Researcher: The binder covers a stretch of helix and the neighbouring loops on an archaeal N-acetylmuramoyl-L-alanine amidase, a surface rich in arginine and lysine with some hydrophobic side chains among them.

The target sequence is: MEPLKKVKFIAVHHSQRKIDSVKRIKNLHIKIRGWEDIGYHYLIDKKGKIYFGRSEKFIGAHVFGYNKNSIGICLIGNFDEEKPTKKQIQTLIKFLKEKVRKFKIPIKNILGHREFLNVTKTCPGKFIDMEKIRRMLM

The starting 72-residue minibinder is: QHIPSEAEIPNTEEGGDKLVNKLFRQKDRLFAELDRLKRAGEDNSKHGRQVKRDIRAVKKTILAIYARYFNQ

Modeller: The binder presents two helices and its C-terminal tail to that surface. Every structure and effect we discuss is a prediction, with no binding measurements behind it.

Researcher: In the binder's tail, Asn71 hydrogen-bonds to target Lys121 and rests against it. Is the N71D mutant predicted to bind worse than the starting design?

Modeller: No, better, so it becomes the current lead. Asp71 stays against the lysine and forms a salt bridge with it, while its backbone hydrogen-bonds to target Gln16. Adding a complementary charge without changing shape probably explains the gain.

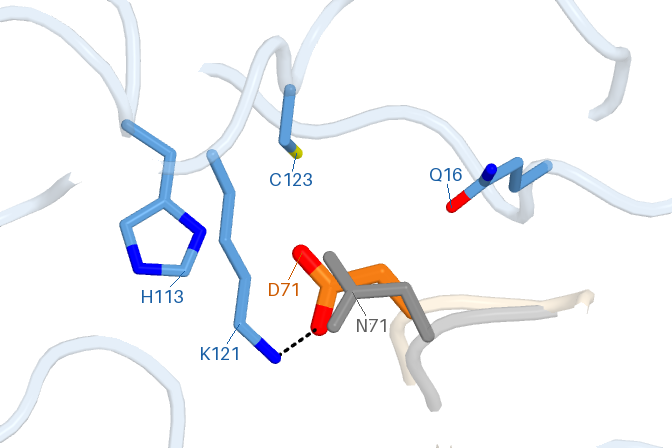
Binder mutation N71D, with the old side chain gray, the new one orange, and target Gln16, His113, Lys121 and Cys123 blue. Throughout, dashed lines are the polar contacts of just the one model drawn; the text follows the consensus of the predictions, so the two can differ.

Researcher: Glu13, in the binder's first helix, sits near the like charge of target Glu81. Would E13K be expected to lose grip?

Modeller: No, its predicted grip stays about the same, and the lead is unchanged. Lys13 bridges to Glu81 and binder Phe31 meets target Lys31, but the tail region loses contacts with target Gln16 and Ile25. These changes may cancel.

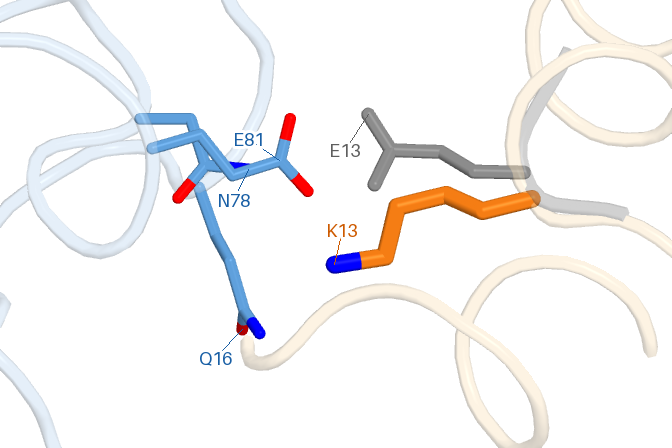
E13K beside target Gln16, Asn78 and Glu81.

Researcher: The binder's C-terminal Gln72 lies against target Ser15, Ile25 and Leu28, with hydrogen bonds to Ser15, Asp20 and Arg33. Would Q72S help or hurt?

Modeller: It is predicted to hurt badly. The mutant has no reliable placement on the target, so its contacts cannot be read. Serine may be too short to anchor the tail.

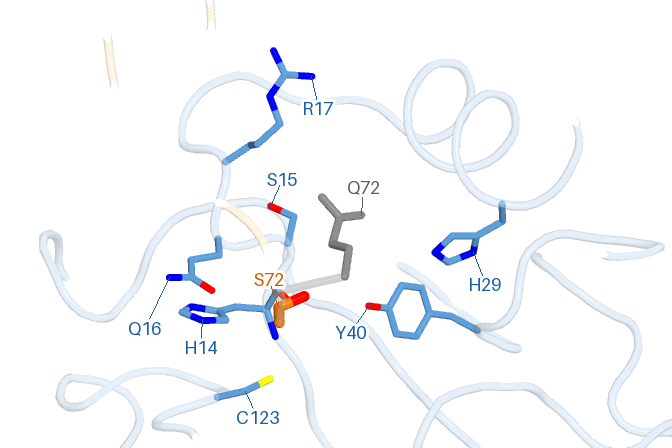
Q72S overlaid on the lead's pose, with target residues including Ser15, Gln16 and Arg17.

Researcher: Asn21, in the binder's first helix, hydrogen-bonds to target Arg17. Does N21D raise, lower or preserve binding?

Modeller: It lowers predicted binding, although Asp21 forms salt bridges with target Arg17 and Arg24. The contacts don't explain the loss, but they show that a new salt bridge need not mean a better design.

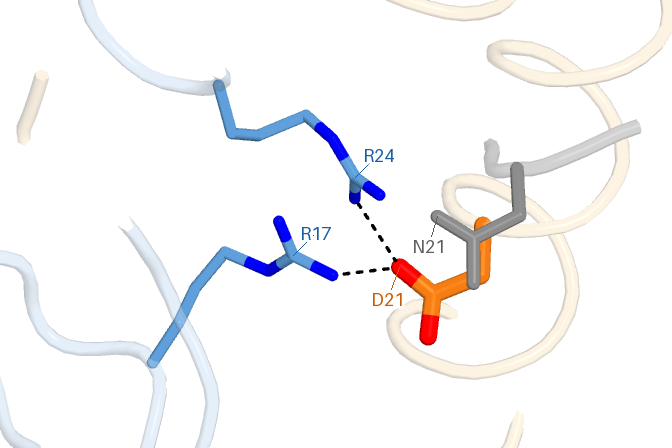
N21D with target Arg17 and Arg24.

Researcher: Further along that helix, binder Lys27 hydrogen-bonds to target Asn27 and leans on target Ile32. Would K27S outcompete the current lead?

Modeller: Yes, by a wide predicted margin, and it takes over as lead. Ser27 only grazes Ile32, and binder Phe24 leaves Asn27. However, binder Asp28 now bridges to target Arg24, and binder Phe31 settles against target Lys31. Removing a long, positive side chain may let the helix seat better on this basic surface.

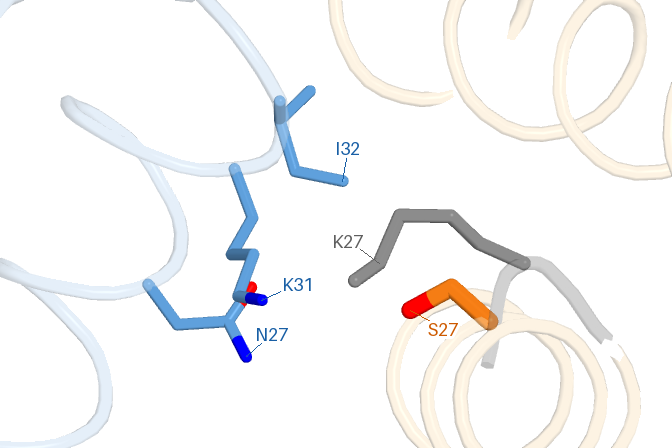
K27S with target Asn27, Lys31 and Ile32.

Researcher: In this lead, binder Glu13 hydrogen-bonds to target Asn78 and is still near Glu81. What's E13K likely to do here?

Modeller: Likely enhance binding, by the prediction, and it joins N71D and K27S in the lead. Lys13 replaces repulsion from Glu81 with a salt bridge. The tail rearranges, gaining backbone hydrogen bonds to target Lys121 and Gln16, while binder Tyr66 and Tyr69 lose hydrogen bonds. This mutation made little difference earlier, so its value seems to depend on the seating that comes with Ser27.

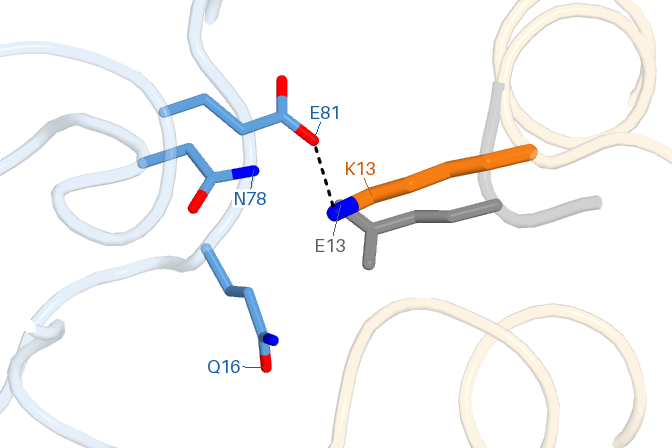
E13K in the Ser27 background, with target Gln16, Asn78 and Glu81.

Researcher: Phe24, in the binder's first helix, lies against target Arg24 and Leu28. Is F24R predicted to bind worse than the current lead?

Modeller: Yes, far worse, with no dependable bound arrangement. Arginine probably forfeits the hydrophobic fit while bringing positive charge up to the target's arginines.

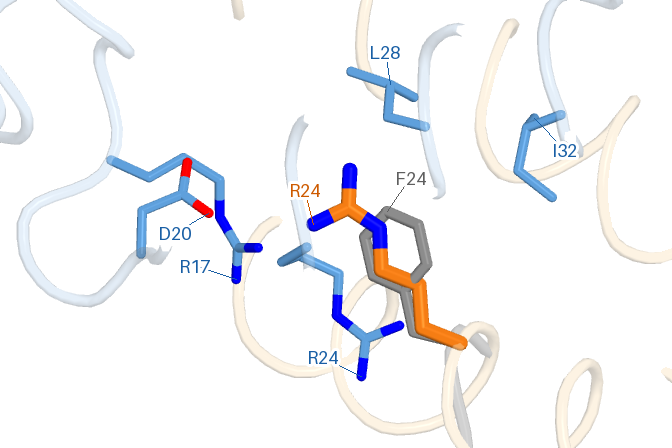
F24R overlaid on the lead's pose, with target residues including Arg17, Arg24 and Leu28.

Researcher: Binder Arg29, on the same helix, has no steady contact with the target. Would R29K lose grip?

Modeller: No, the predicted grip is about the same, so Arg29 stays. Lysine keeps the charge and makes no lasting contact either.

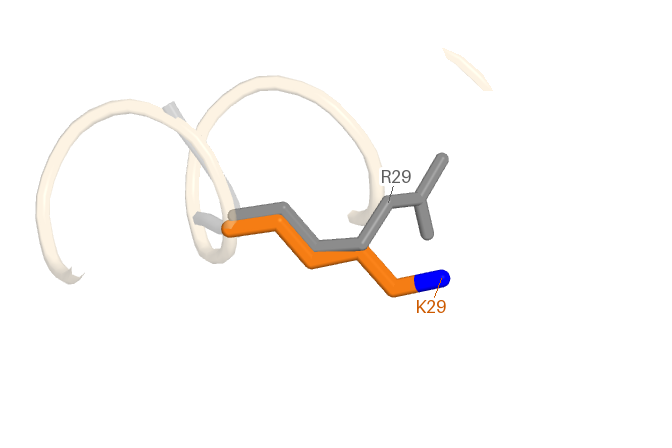
R29K, with no target residue close enough to draw.

Researcher: Binder Phe31, also in the first helix, rests on target Lys31. Would F31I help or hurt?

Modeller: Hurt, and heavily, in the prediction. Ile31 makes no steady contact, and the tail's hydrogen bonds shift, though binder Lys59 gains one to the backbone of target Lys31. A short, branched side chain probably cannot cover the lysine's hydrocarbon stem as a flat ring does.

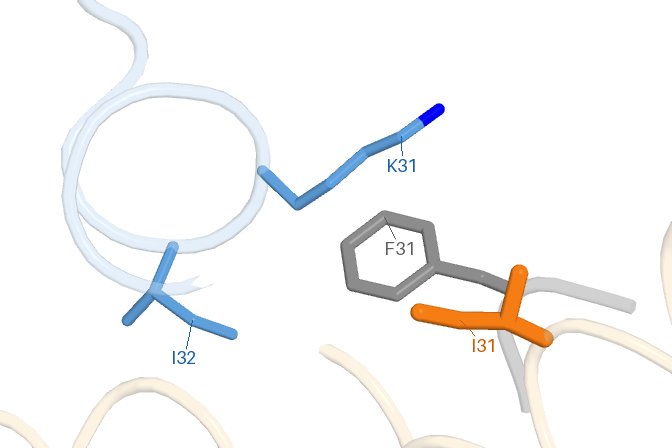
F31I with target Lys31 and Ile32.

Researcher: Glu42, in the loop between the binder's helices, makes no lasting target contact. Does E42K raise, lower or preserve binding?

Modeller: It preserves predicted binding, and the lead stands. Lys42 is also clear of the target, presumably too distant for the charge reversal to matter.

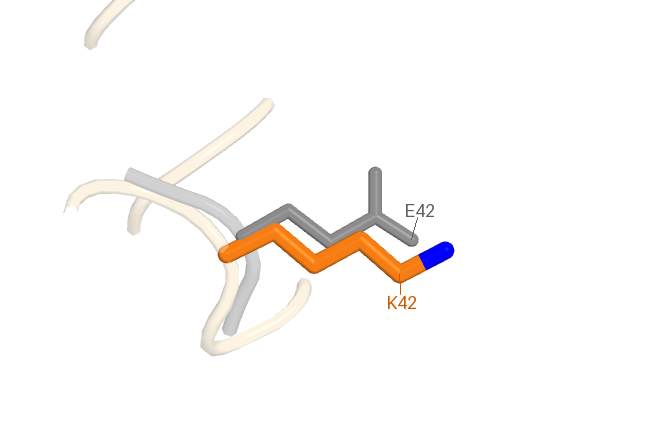
E42K, with no target residue in drawing range.

Researcher: Ala57, in the binder's second helix, has no steady partner on the target. Would A57K outcompete the current lead?

Modeller: Plausibly not; they look evenly matched in the prediction, so alanine stays. Even the longer lysine finds no partner, suggesting that this position lies outside the interface.

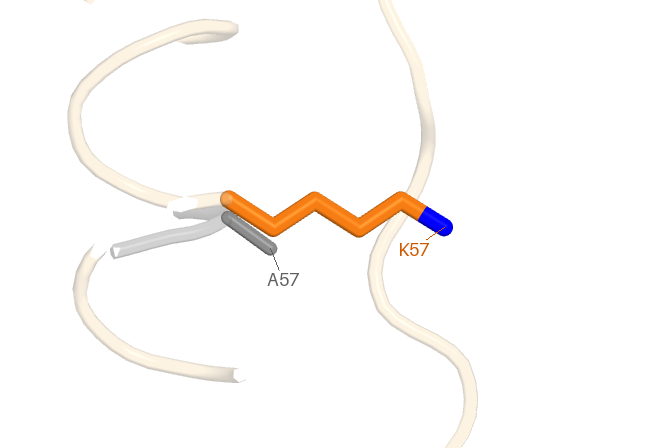
A57K, with no target residue near enough to show.

Researcher: Back to binder Phe24, against target Arg24 and Leu28. What's F24Y likely to do to binding?

Modeller: Likely diminish it sharply, according to the prediction. Tyr24 touches target Arg24 and Asn27 but loses Leu28, and the tail's contacts rearrange. The added hydroxyl may be enough to push the ring off its hydrophobic seat.

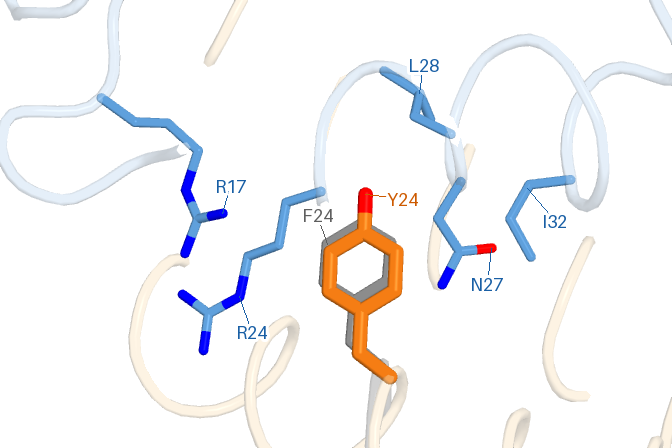
F24Y with target residues including Arg24, Asn27 and Leu28.

Researcher: Binder Asn21 still hydrogen-bonds to target Arg17. Is N21Q predicted to bind worse than the current lead?

Modeller: Yes, much worse. Gln21 hardly reaches Arg17, binder Lys13 loses its bridge to target Glu81, and the tail shifts. Since aspartate keeps the length and glutamine keeps the amide, yet both fall short, the site seems to need asparagine's length and neutral amide together.

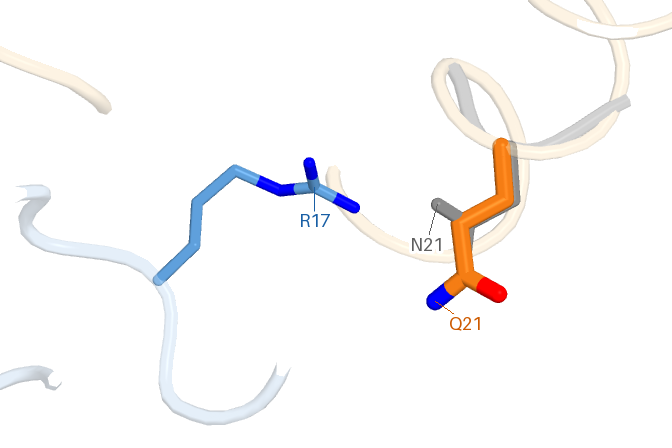
N21Q with target Arg17.

Researcher: Tyr66, in the binder's second helix, lies against target Arg17 and Leu28. Would Y66D lose grip?

Modeller: Yes, its predicted grip loosens greatly. Asp66 bridges to target Arg17 and Arg33 but leaves Leu28. Binder Asn21 switches from target Arg17 to Arg24, binder Asp28 loses its salt bridge, and binder Leu63 comes off Arg33. Charge pairing apparently cannot replace the ring's bulk.

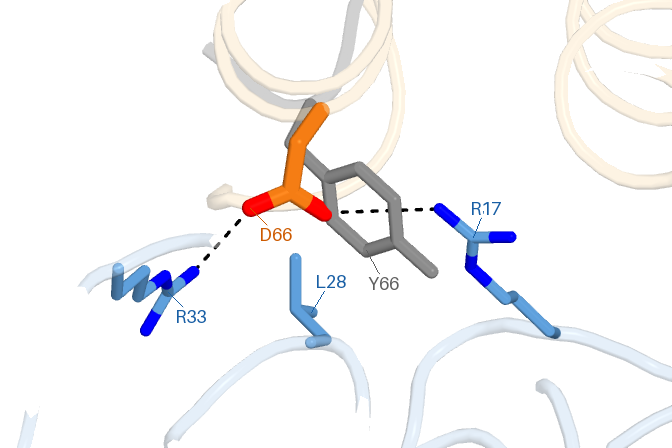
Y66D with target Arg17, Leu28 and Arg33.

Researcher: With binder Phe24 contacting target Arg24 and Leu28, would F24L help or hurt?

Modeller: It is predicted to hurt, though less than arginine or tyrosine. Leu24 keeps contact with Arg24 but loses Leu28, and the tail gives up some backbone hydrogen bonds. Hydrophobicity alone seems insufficient, with phenylalanine's size and shape best spanning the two target residues.

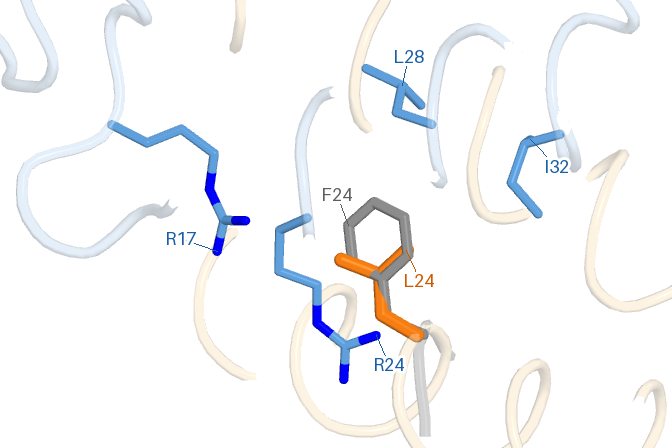
F24L with target Arg17, Arg24, Leu28 and Ile32.

Researcher: Binder Asp71 has a salt bridge to target Lys121 and backbone hydrogen bonds to it and Gln16. Does D71Y raise, lower or preserve binding?

Modeller: It lowers predicted binding. Tyr71 lies against Lys121 and keeps the bond to Gln16, but the salt bridge goes, as do binder Gln72's backbone bonds to target Gln16 and Thr122. As the comparison with asparagine also suggests, negative charge here probably helps pin the tail.

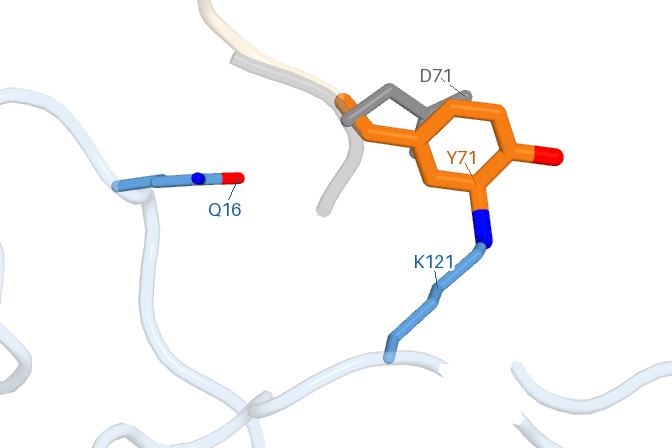
D71Y with target Gln16 and Lys121.

Researcher: Binder Phe31 sits against target Lys31. Would F31E outcompete the current lead?

Modeller: No, it is predicted to lose by a long way. Despite its opposite charge, Glu31 forms no steady contact with the lysine, and new contacts from binder Phe24, Lys59 and Tyr66 do not make up for it. As with isoleucine, the missing ring is the likely cause.

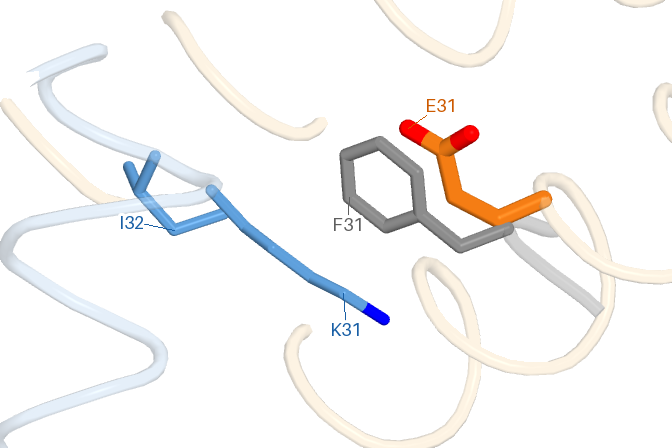
F31E with target Lys31 and Ile32.

Researcher: Which design comes out best overall?

Modeller: The one carrying N71D, K27S and E13K. It is predicted to bind far better than the start, and its interface is modelled with confidence.

Its sequence is: QHIPSEAEIPNTKEGGDKLVNKLFRQSDRLFAELDRLKRAGEDNSKHGRQVKRDIRAVKKTILAIYARYFDQ

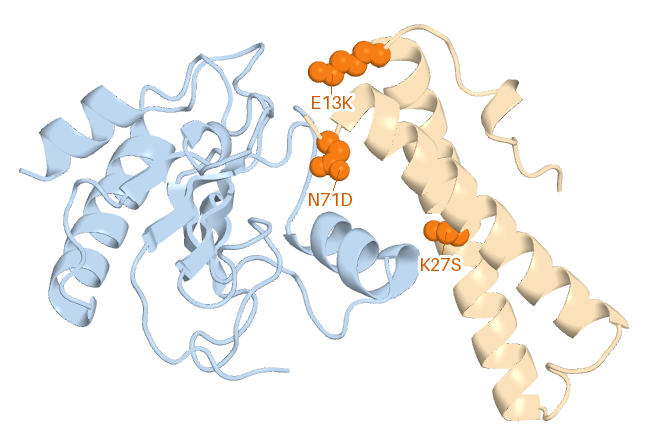
The final complex, with the target pale blue, the binder pale orange, and side chains that differ from the start as orange spheres.

Researcher: What does this target want from a binder?

Modeller: The predictions favor aromatic rings at the centre: binder Phe24 and Tyr66 against target Leu28 and the neighbouring arginines, and binder Phe31 over target Lys31. Binder Lys59, Ile62 and Leu63 cover target Ile32, and binder Phe70 lies on target Arg17, though none of these was varied.

Around that core, they favor binder Lys13 facing target Glu81, Asn21 facing target Arg17, and Asp71 facing target Lys121, with Gln72 completing the tail. Binder Asp17 and Asp28, also untested, pair with target Arg17 and Arg24. A small serine at binder position 27 does much better than lysine, and the benefit of Lys13 appears only alongside it.

They disfavor replacing the central rings, even with tyrosine at binder position 24, as well as shortening Gln72 or changing the length or charge of Asn21. Swaps away from the interface, at binder positions 29, 42 and 57, change little. Although the surface is basic, acids at binder positions 21, 31 and 66 all weaken predicted binding, so added charge is favored only where it preserves the fit.